The surface that the binder covered on this Serratia toxin was built from helices lying beside a short stretch of strand and loop. Aromatic rings and a proline lined its middle, and acidic and basic side chains stood around the rim. The binder was a 78-residue helical minibinder.

Target sequence: MKQTEMPAFRLTPQAQQDLLAIRHFTIEHWGQAQSRRYLEQLREVMQHLADMPEAGKAHFHDLGEEIRSFPYASHRIYYRSRPAGITVLAILHQAMVPHRHLEQQL

Starting binder: MSKLTKRDLRLALRFVEDLARDPHSPDAPPSKKAATFREAQEQFFGEEDRPKLDRLVELISAGDADEAMRLLRAMIAA

Backbone model:
């Protein structure tokens, strides 16, 4: 998936890699058509967060930067606000994420 | 809060569909799915629309994702 249109969200290299991993997993388990629909929906969610950055749950990390998260199905989107939208930092699988000590790495 | 839009309702519908199909957590309890749905959706349901959110959460918590989807489709059509 290429970002040739730039809505108000940007993806870090880690978030891009997370999307690729999600694509491979969902193709394997649901097939190409359902994988495409899921990725399109994740993109819609990221655009929605860009339009309303306060929608996600606030967290605080090292250096005092506010990071927010928003759940979608089996994943959780981690992002921070920008003056004109958001930067998506990671998209993590929920089955791997509720380990509180792992959230420290964000 | 903004008025609940059809875009918001379509996002909510897709959310329920993807929660119901989730291959990563096929045995997740309905109450956890309901809590996830509420966290994701509550800011889009203002005070006027809160009863709709509460009904959807109740249906999902009871394991009735199909009825939650039917209700969302009816709201989109209205």
């Amino acid at each position: 998936m290429k970002q040739t249109e730039m809505p108000a969200f940007r993806l870090t290299p880690q978030a891009q890699q997370d999307l690729l991993a999600i694509r491979h997993f969902t193709i394997e388990h649901w097939g190409q058509a359902q994988s495409r629909r899921y990725l399109e929906q994740l993109r819609e969610v990221m655009q929605h967060l860009a339009d309303m950055p306060e929608a996600g749950k606030a967290h605080f990390h090292d250096l005092g930067e506010e990071i927010r998260s928003f759940p979608y199905a089996s994943h959780r989107i981690y992002y921070r606000s920008r003056p004109a939208g958001i930067t998506v930092l990671a998209i993590l699988h929920q089955a791997m994420v509720p380990h509180r000590h792992l959230e420290q790495q964000l | 809060m903004s008025k609940l839009t059809k875009r918001d309702l379509r996002l909510a519908l897709r959310f329920v569909e993807d929660l119901a199909r989730d291959p990563h957590s096929p045995d997740a309890p309905p109450s956890k799915k309901a809590a996830t749905f509420r966290e994701a959706q509550e800011q889009f349901f203002g005070e006027e629309d809160r009863p709709k959110l509460d009904r959807l959460v109740e249906l999902i918590s009871a394991g009735d994702a199909d009825e939650a989807m039917r209700l969302l489709r009816a709201m989109i059509a209205a």

All structures and effects on binding described here were computed, with each outcome resting on a model's assessment of the interface rather than on measurement.

The binder's first helix ran past target H48, Y72 and Y38, the following loop reached target W30 and H93, and the second helix lay over target F70 and P71. Each mutant was made from the incumbent, the best design up to that point, and compared with it.

The first mutant swapped R to H at position 7, L to H at 11, F to I at 15 and D to Y at 18. Binder R7 had formed salt bridges with target E44 and D51, while L11 met target H48, F15 met P71 and Y72, and D18 lay against Y38 and hydrogen-bonded to Y72. In the prediction, these swaps greatly weakened binding. No reliable pose emerged, so the loss could not be traced to any one contact.

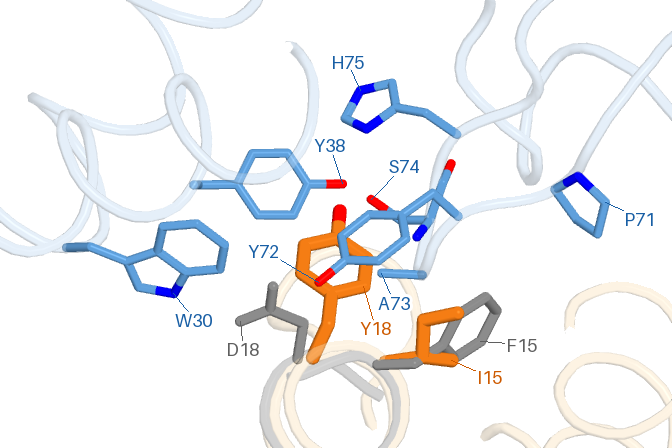
D to Y at 18 and F to I at 15 are overlaid on the earlier pose near target Y38, P71 and Y72, with old side chains gray, new ones orange and target residues blue. Here and below, any dashes link polar atoms that lie close in one sampled model; a bond that most other predictions lack is treated as absent in the text.

Another mutant combined R to M at position 7, R to K at 14, L to Y at 19 and F to Y at 44. Binder R7 had held the target's acidic pair, R14 had touched target Q41 and Y72, L19 target A73, and F44 target H48. It seemed that the swaps left predicted affinity far lower. The binder could not be placed with confidence, and the individual effects remained unknown.

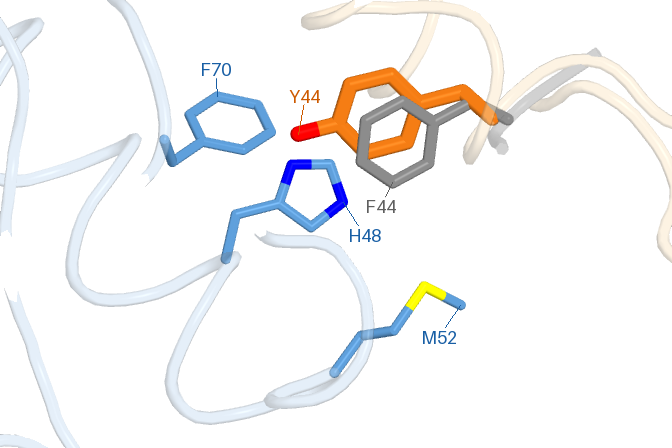
F to Y at 44 is overlaid on the earlier pose beside target H48, M52 and F70.

Next came D to E at position 18, Q to N at 43, F to R at 44 and M to A at 69. Binder D18 had met target Y38 and Y72, Q43 target A55, and F44 target H48, while M69 had no lasting contact. Relative to the incumbent, this was predicted to be a far poorer binder. Its pose was uncertain, though exchanging an interface ring for a charged side chain was one plausible cost.

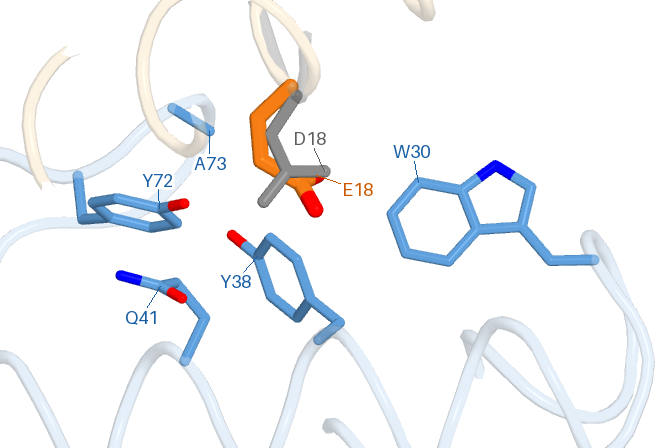
D to E at 18 is overlaid on the earlier pose near target Y38, Q41 and Y72.

A single swap, F to Q at position 15, replaced the first-helix ring that had rested on target P71 and Y72. By computation, it greatly strengthened binding, and the mutant became the incumbent. The glutamine still lay against Y72 and added a hydrogen bond to the backbone of target A73. Binder L11 also gained contact with target E44, and H24 with target H75. The likely lesson was that this apparently greasy patch offered polar backbone groups, which an amide could satisfy and a phenyl ring could only cover.

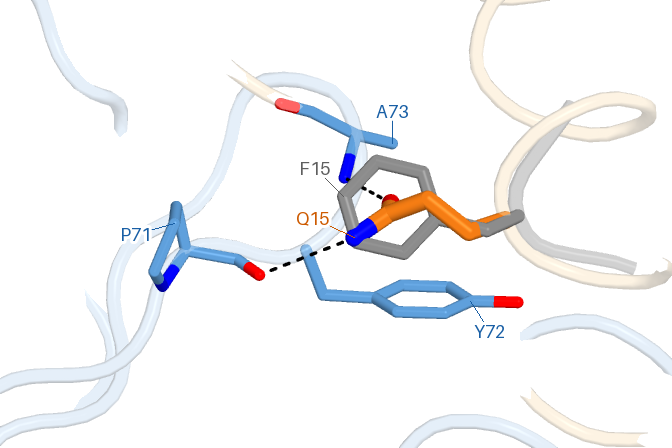
F to Q at 15 is shown with target P71, Y72 and A73.

To that design were added K to E at position 32, Q to N at 43, K to R at 52 and L to E at 71. Only binder Q43, on the second helix, had steadily touched the target, at A55. The swaps appeared to leave predicted affinity higher, and all four were carried forward. N43 kept the contact and hydrogen-bonded to the A55 backbone, while binder L11 shifted from target E44 to V45. The shorter amide may have fitted better, but the other three swaps, though still without steady contacts, could have shared the credit.

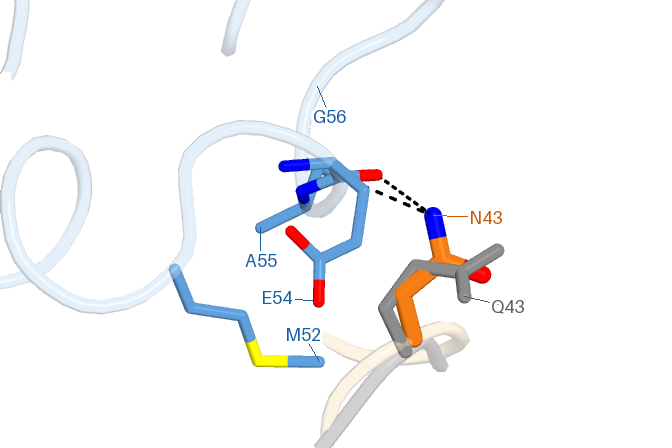
Q to N at 43 is shown with target M52, E54, A55 and G56.

Q to M at position 41 changed a second-helix residue with no persistent target contact. Relative to the incumbent, it made a better predicted binder and was retained. The methionine made no such contact either, so its effect was presumably indirect. Binder L11 left target V45 and, along with R14, settled against target Y72, while H24 hydrogen-bonded to target S74. Target R37 lost both an unfavorable approach by binder R14 and a salt bridge with binder E17.

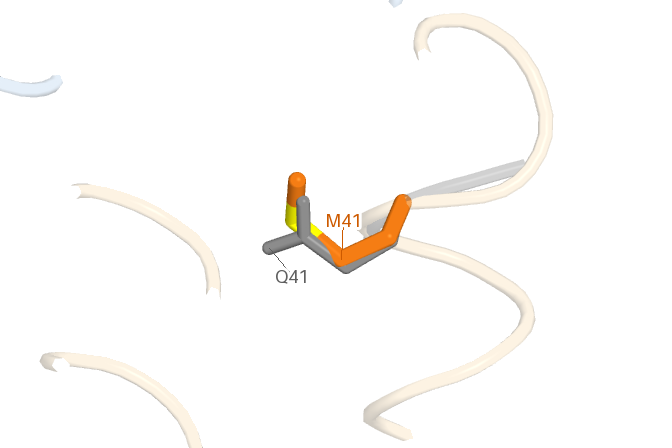
Q to M at 41 is shown with no target residue near enough to draw.

N to H at position 43 replaced the amide bonded to the backbone of target A55. As modelled, the swap left binding about as it was, and the incumbent stayed. Histidine rested against A55 without the hydrogen bond, and binder R21 lost its bond to target Q34. Neither bond therefore seemed indispensable.

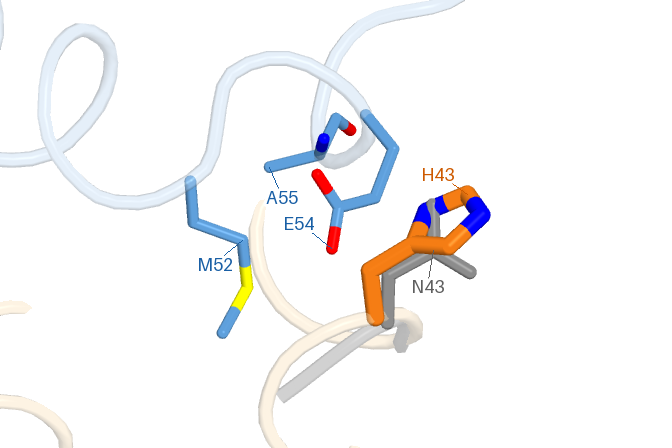
N to H at 43 is shown with target M52, E54 and A55.

The next mutant carried L to F at position 11, R to I at 21, P to V at 23 and E to V at 39. Binder L11 had touched target H48 and Y72, R21 had bonded to Q34, and P23 had leaned on H29 and W30. Binder E39 had paired with target K57 and R76 beside P71. It seemed that these swaps left computed affinity far lower. No dependable pose was found, perhaps because both helices and the connecting loop had been disturbed at once.

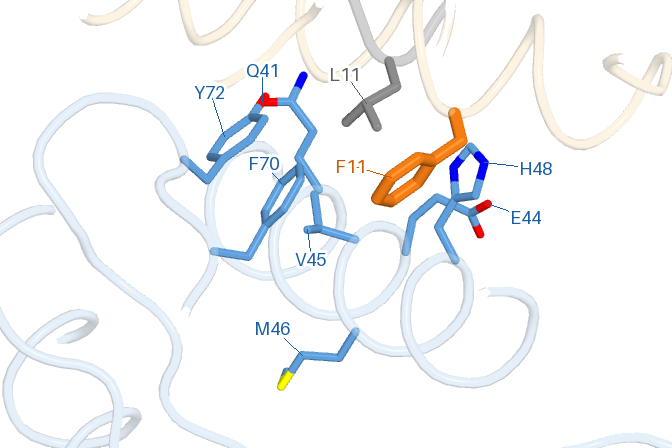
L to F at 11 is overlaid on the earlier pose near target V45, H48, F70 and Y72.

D to I at position 22 altered a loop residue that had touched and hydrogen-bonded to target S74. Relative to the incumbent, it made a roughly equivalent predicted binder and was not adopted. Isoleucine lay against target W30 and Y38 instead. Binder D18 gained a salt bridge with target R37, but R14 drew near that same positive charge, R21 lost its bond to target Q34, and P23 left target H29. The gains and losses may simply have cancelled.

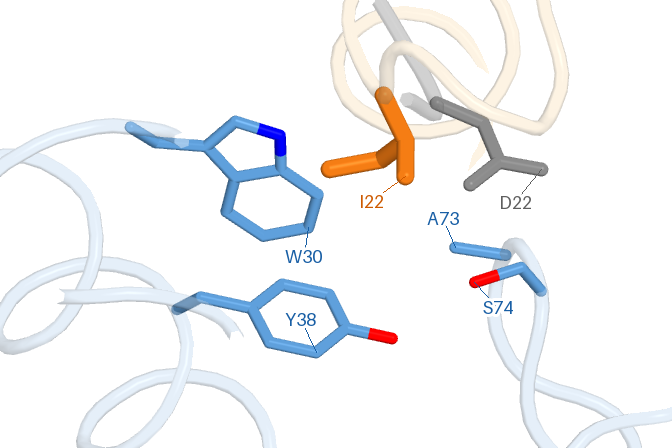
D to I at 22 is shown with target W30, Y38, A73 and S74.

E to R at position 39 reversed the charge of the second-helix residue that bridged target K57 and R76 and touched P71. In the prediction, the swap weakened binding. Arginine kept the proline contact but neither salt bridge, which suggested that this basic corner of the target preferred an acidic partner.

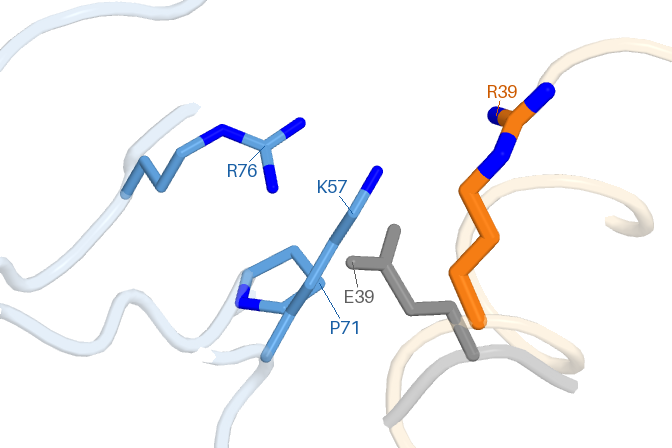
E to R at 39 is shown with target K57, P71 and R76.

Q to F at position 15 was then combined with D to G at 22, A to K at 40 and F to D at 44. In the incumbent, Q15 bonded to the backbone of target P71 and A73, and D22 to target S74. Binder A40 touched target F70, and F44 nestled among target H48, M52, A55 and F70. The combination appeared to leave predicted affinity far lower. There was no trustworthy pose to inspect, but placing two charges against a largely nonpolar patch and giving up the glutamine were both plausible costs.

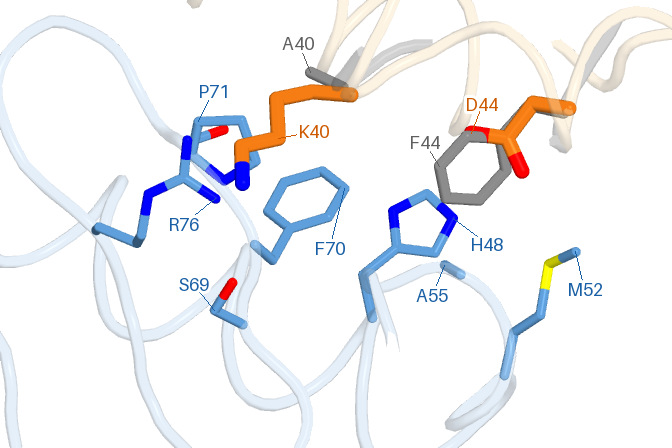
A to K at 40 and F to D at 44 are overlaid on the earlier pose near target H48, M52, A55 and F70.

Another mutant swapped R to E at position 7, R to I at 14, A to M at 40 and N to T at 43. On the target, binder R7 had engaged E44, D51 and H48, R14 had met Q41 and Y72, A40 had met F70, and N43 had bonded to A55. Relative to the incumbent, this was a far poorer binder by computation. It adopted a different pose, with E7 at target R80 and L89, I14 against target H59, F60 and I67, M40 on target L92, and T43 grazing target Q14. These new contacts probably reflected the loss of the original fit, for which they did not compensate.

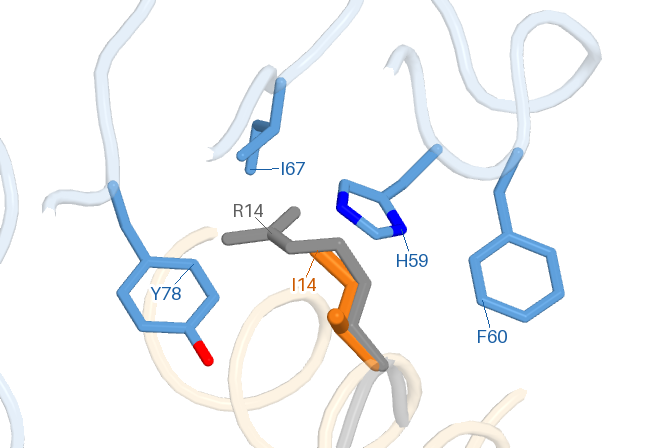
R to I at 14 is shown near target H59, F60, I67 and Y78, with the old binder overlaid on the new pose.

A to S at position 40 added a hydroxyl to the small side chain facing target F70. As computed, the swap left binding essentially unchanged, and alanine was kept. Serine touched target F70 and P71, while binder R14 no longer rested against target Y72, nor P23 against target H29. The site apparently accommodated either small residue.

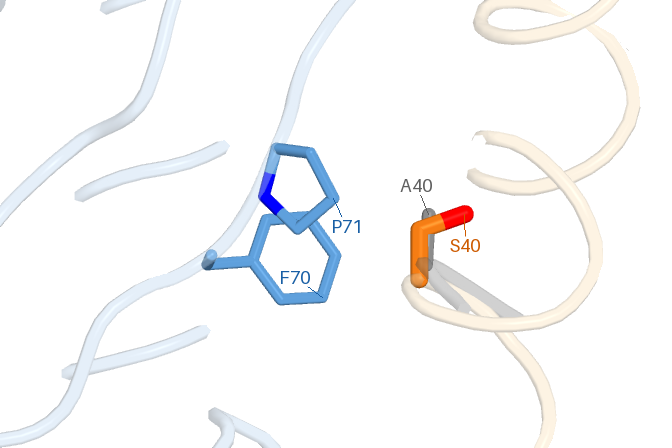
A to S at 40 is shown with target F70 and P71.

Q to F at position 15 was also tried with L to G at 19, A to T at 40 and N to S at 43. Both binder amides had bonded to the target backbone, while L19 had covered target A73 and A40 target F70. It seemed that the swaps left modelled affinity far lower. F15 touched target Y72 and A73 without the glutamine's hydrogen bonds, and G19 had no stable contact. T40 bonded to the backbone of target P71 and S43 to target H48, but binder D8 lost its bond to H48, and R7 lost both H48 and D51. The result fitted the earlier preference for glutamine at 15, although that swap was not isolated here.

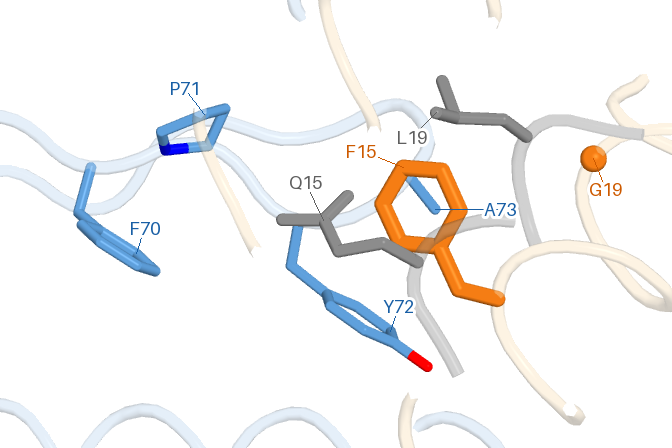
Q to F at 15 and L to G at 19 are shown with target F70, P71, Y72 and A73.

R to H at position 7 shortened the side chain that lay against target H48 and paired with E44 and D51. Relative to the incumbent, it made a poorer predicted binder. Histidine retained only the H48 contact, and binder R14 ceased to rest against target Y72. Being shorter and mostly uncharged at neutral pH, histidine was probably unable to stand in for arginine between the two acids.

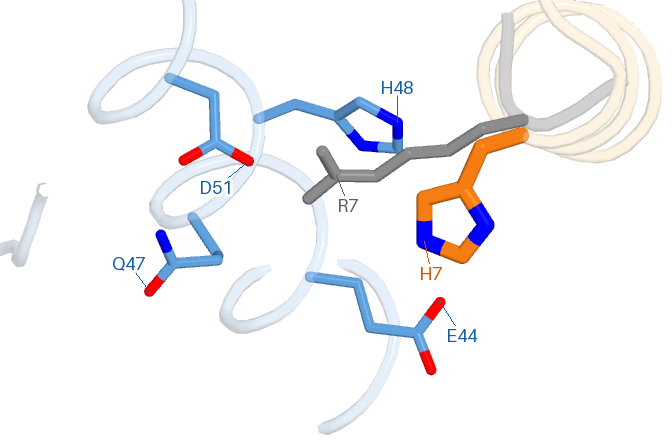
R to H at 7 is shown with target E44, Q47, H48 and D51.

A further mutant joined R to L at position 7, L to Y at 11, H to R at 24 and S to F at 25. Binder R7 had held the acidic pair, and L11 had met target H48 and Y72. In the loop, H24 had touched target F25 and H93 and bonded to S74, while S25 only brushed H93. In the prediction, these swaps greatly weakened binding. Y11 met target V45 and Y72, R24 bonded to target H93, and the new phenylalanine reached target S74. However, L7 had no lasting partner, D8 lost its bond to target H48, and R14 lost its hold on target Y72. A loosened first helix may have outweighed the new loop contacts.

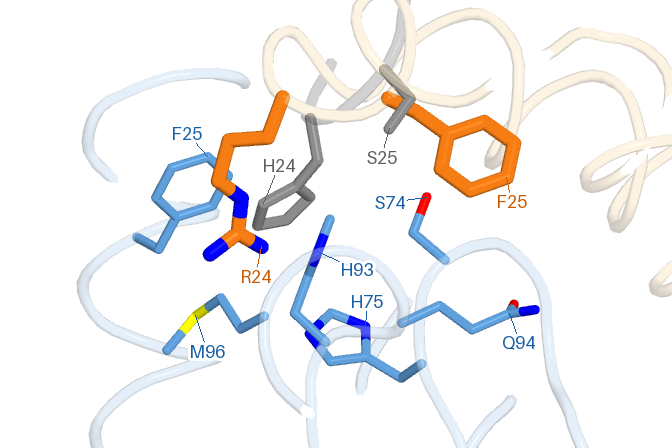
H to R at 24 and S to F at 25 are shown with target F25, S74, H75 and H93.

E to W at position 39 put a large aromatic ring in place of the acid that touched target P71 and bridged K57 and R76. The swap appeared to leave predicted affinity far lower. Tryptophan lay against R76 with no salt bridges, and binder R21 lost its bond to target Q34. Since both a neutral and a positive replacement fared badly, the missing carboxylate was the likely common cause, with the ring's bulk perhaps adding to the cost.

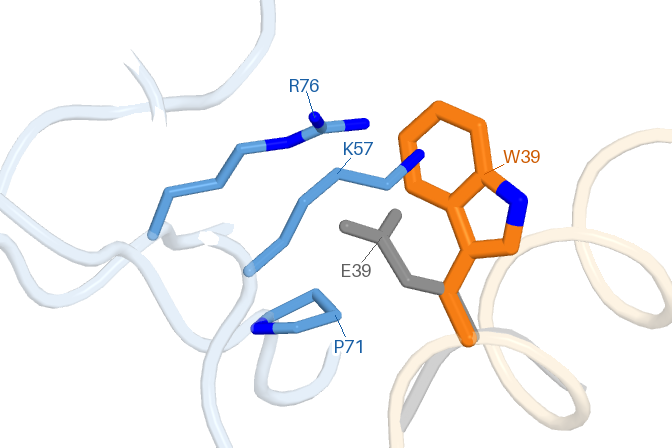
E to W at 39 is shown with target K57, P71 and R76.

The best design overall was the incumbent established by Q to M at position 41. It also carried F to Q at 15, K to E at 32, Q to N at 43, K to R at 52 and L to E at 71. Its interface was modelled with confidence, and it was predicted to bind far better than the starting design.

Final binder: MSKLTKRDLRLALRQVEDLARDPHSPDAPPSEKAATFREAMENFFGEEDRPRLDRLVELISAGDADEAMRELRAMIAA

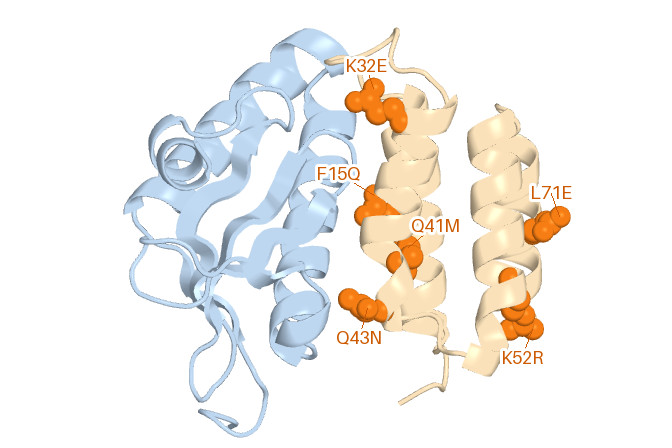
The whole final complex is shown with the target pale blue, the binder pale orange and the side chains that differ from the start as orange spheres.

The predictions favored a binder that matched the charges at the rim of this site and satisfied the backbone in its middle. The clearest evidence, from single swaps, supported glutamine at binder position 15 for the backbone of target P71 and A73, arginine at 7 for target E44 and D51, and glutamate at 39 for target K57 and R76. Methionine at 41 also helped, apparently indirectly. Binder L11, R14 and D18 surrounded target Y72, F44 occupied the patch beside target M52 and F70, and P23 and H24 met the rings facing the loop, though none of these was changed alone. There was latitude for aspartate or isoleucine at 22, alanine or serine at 40, and asparagine or histidine at 43. The predictions disfavored phenylalanine at 15, loss of the salt bridges at 7 or 39, and replacement of several interface residues at once.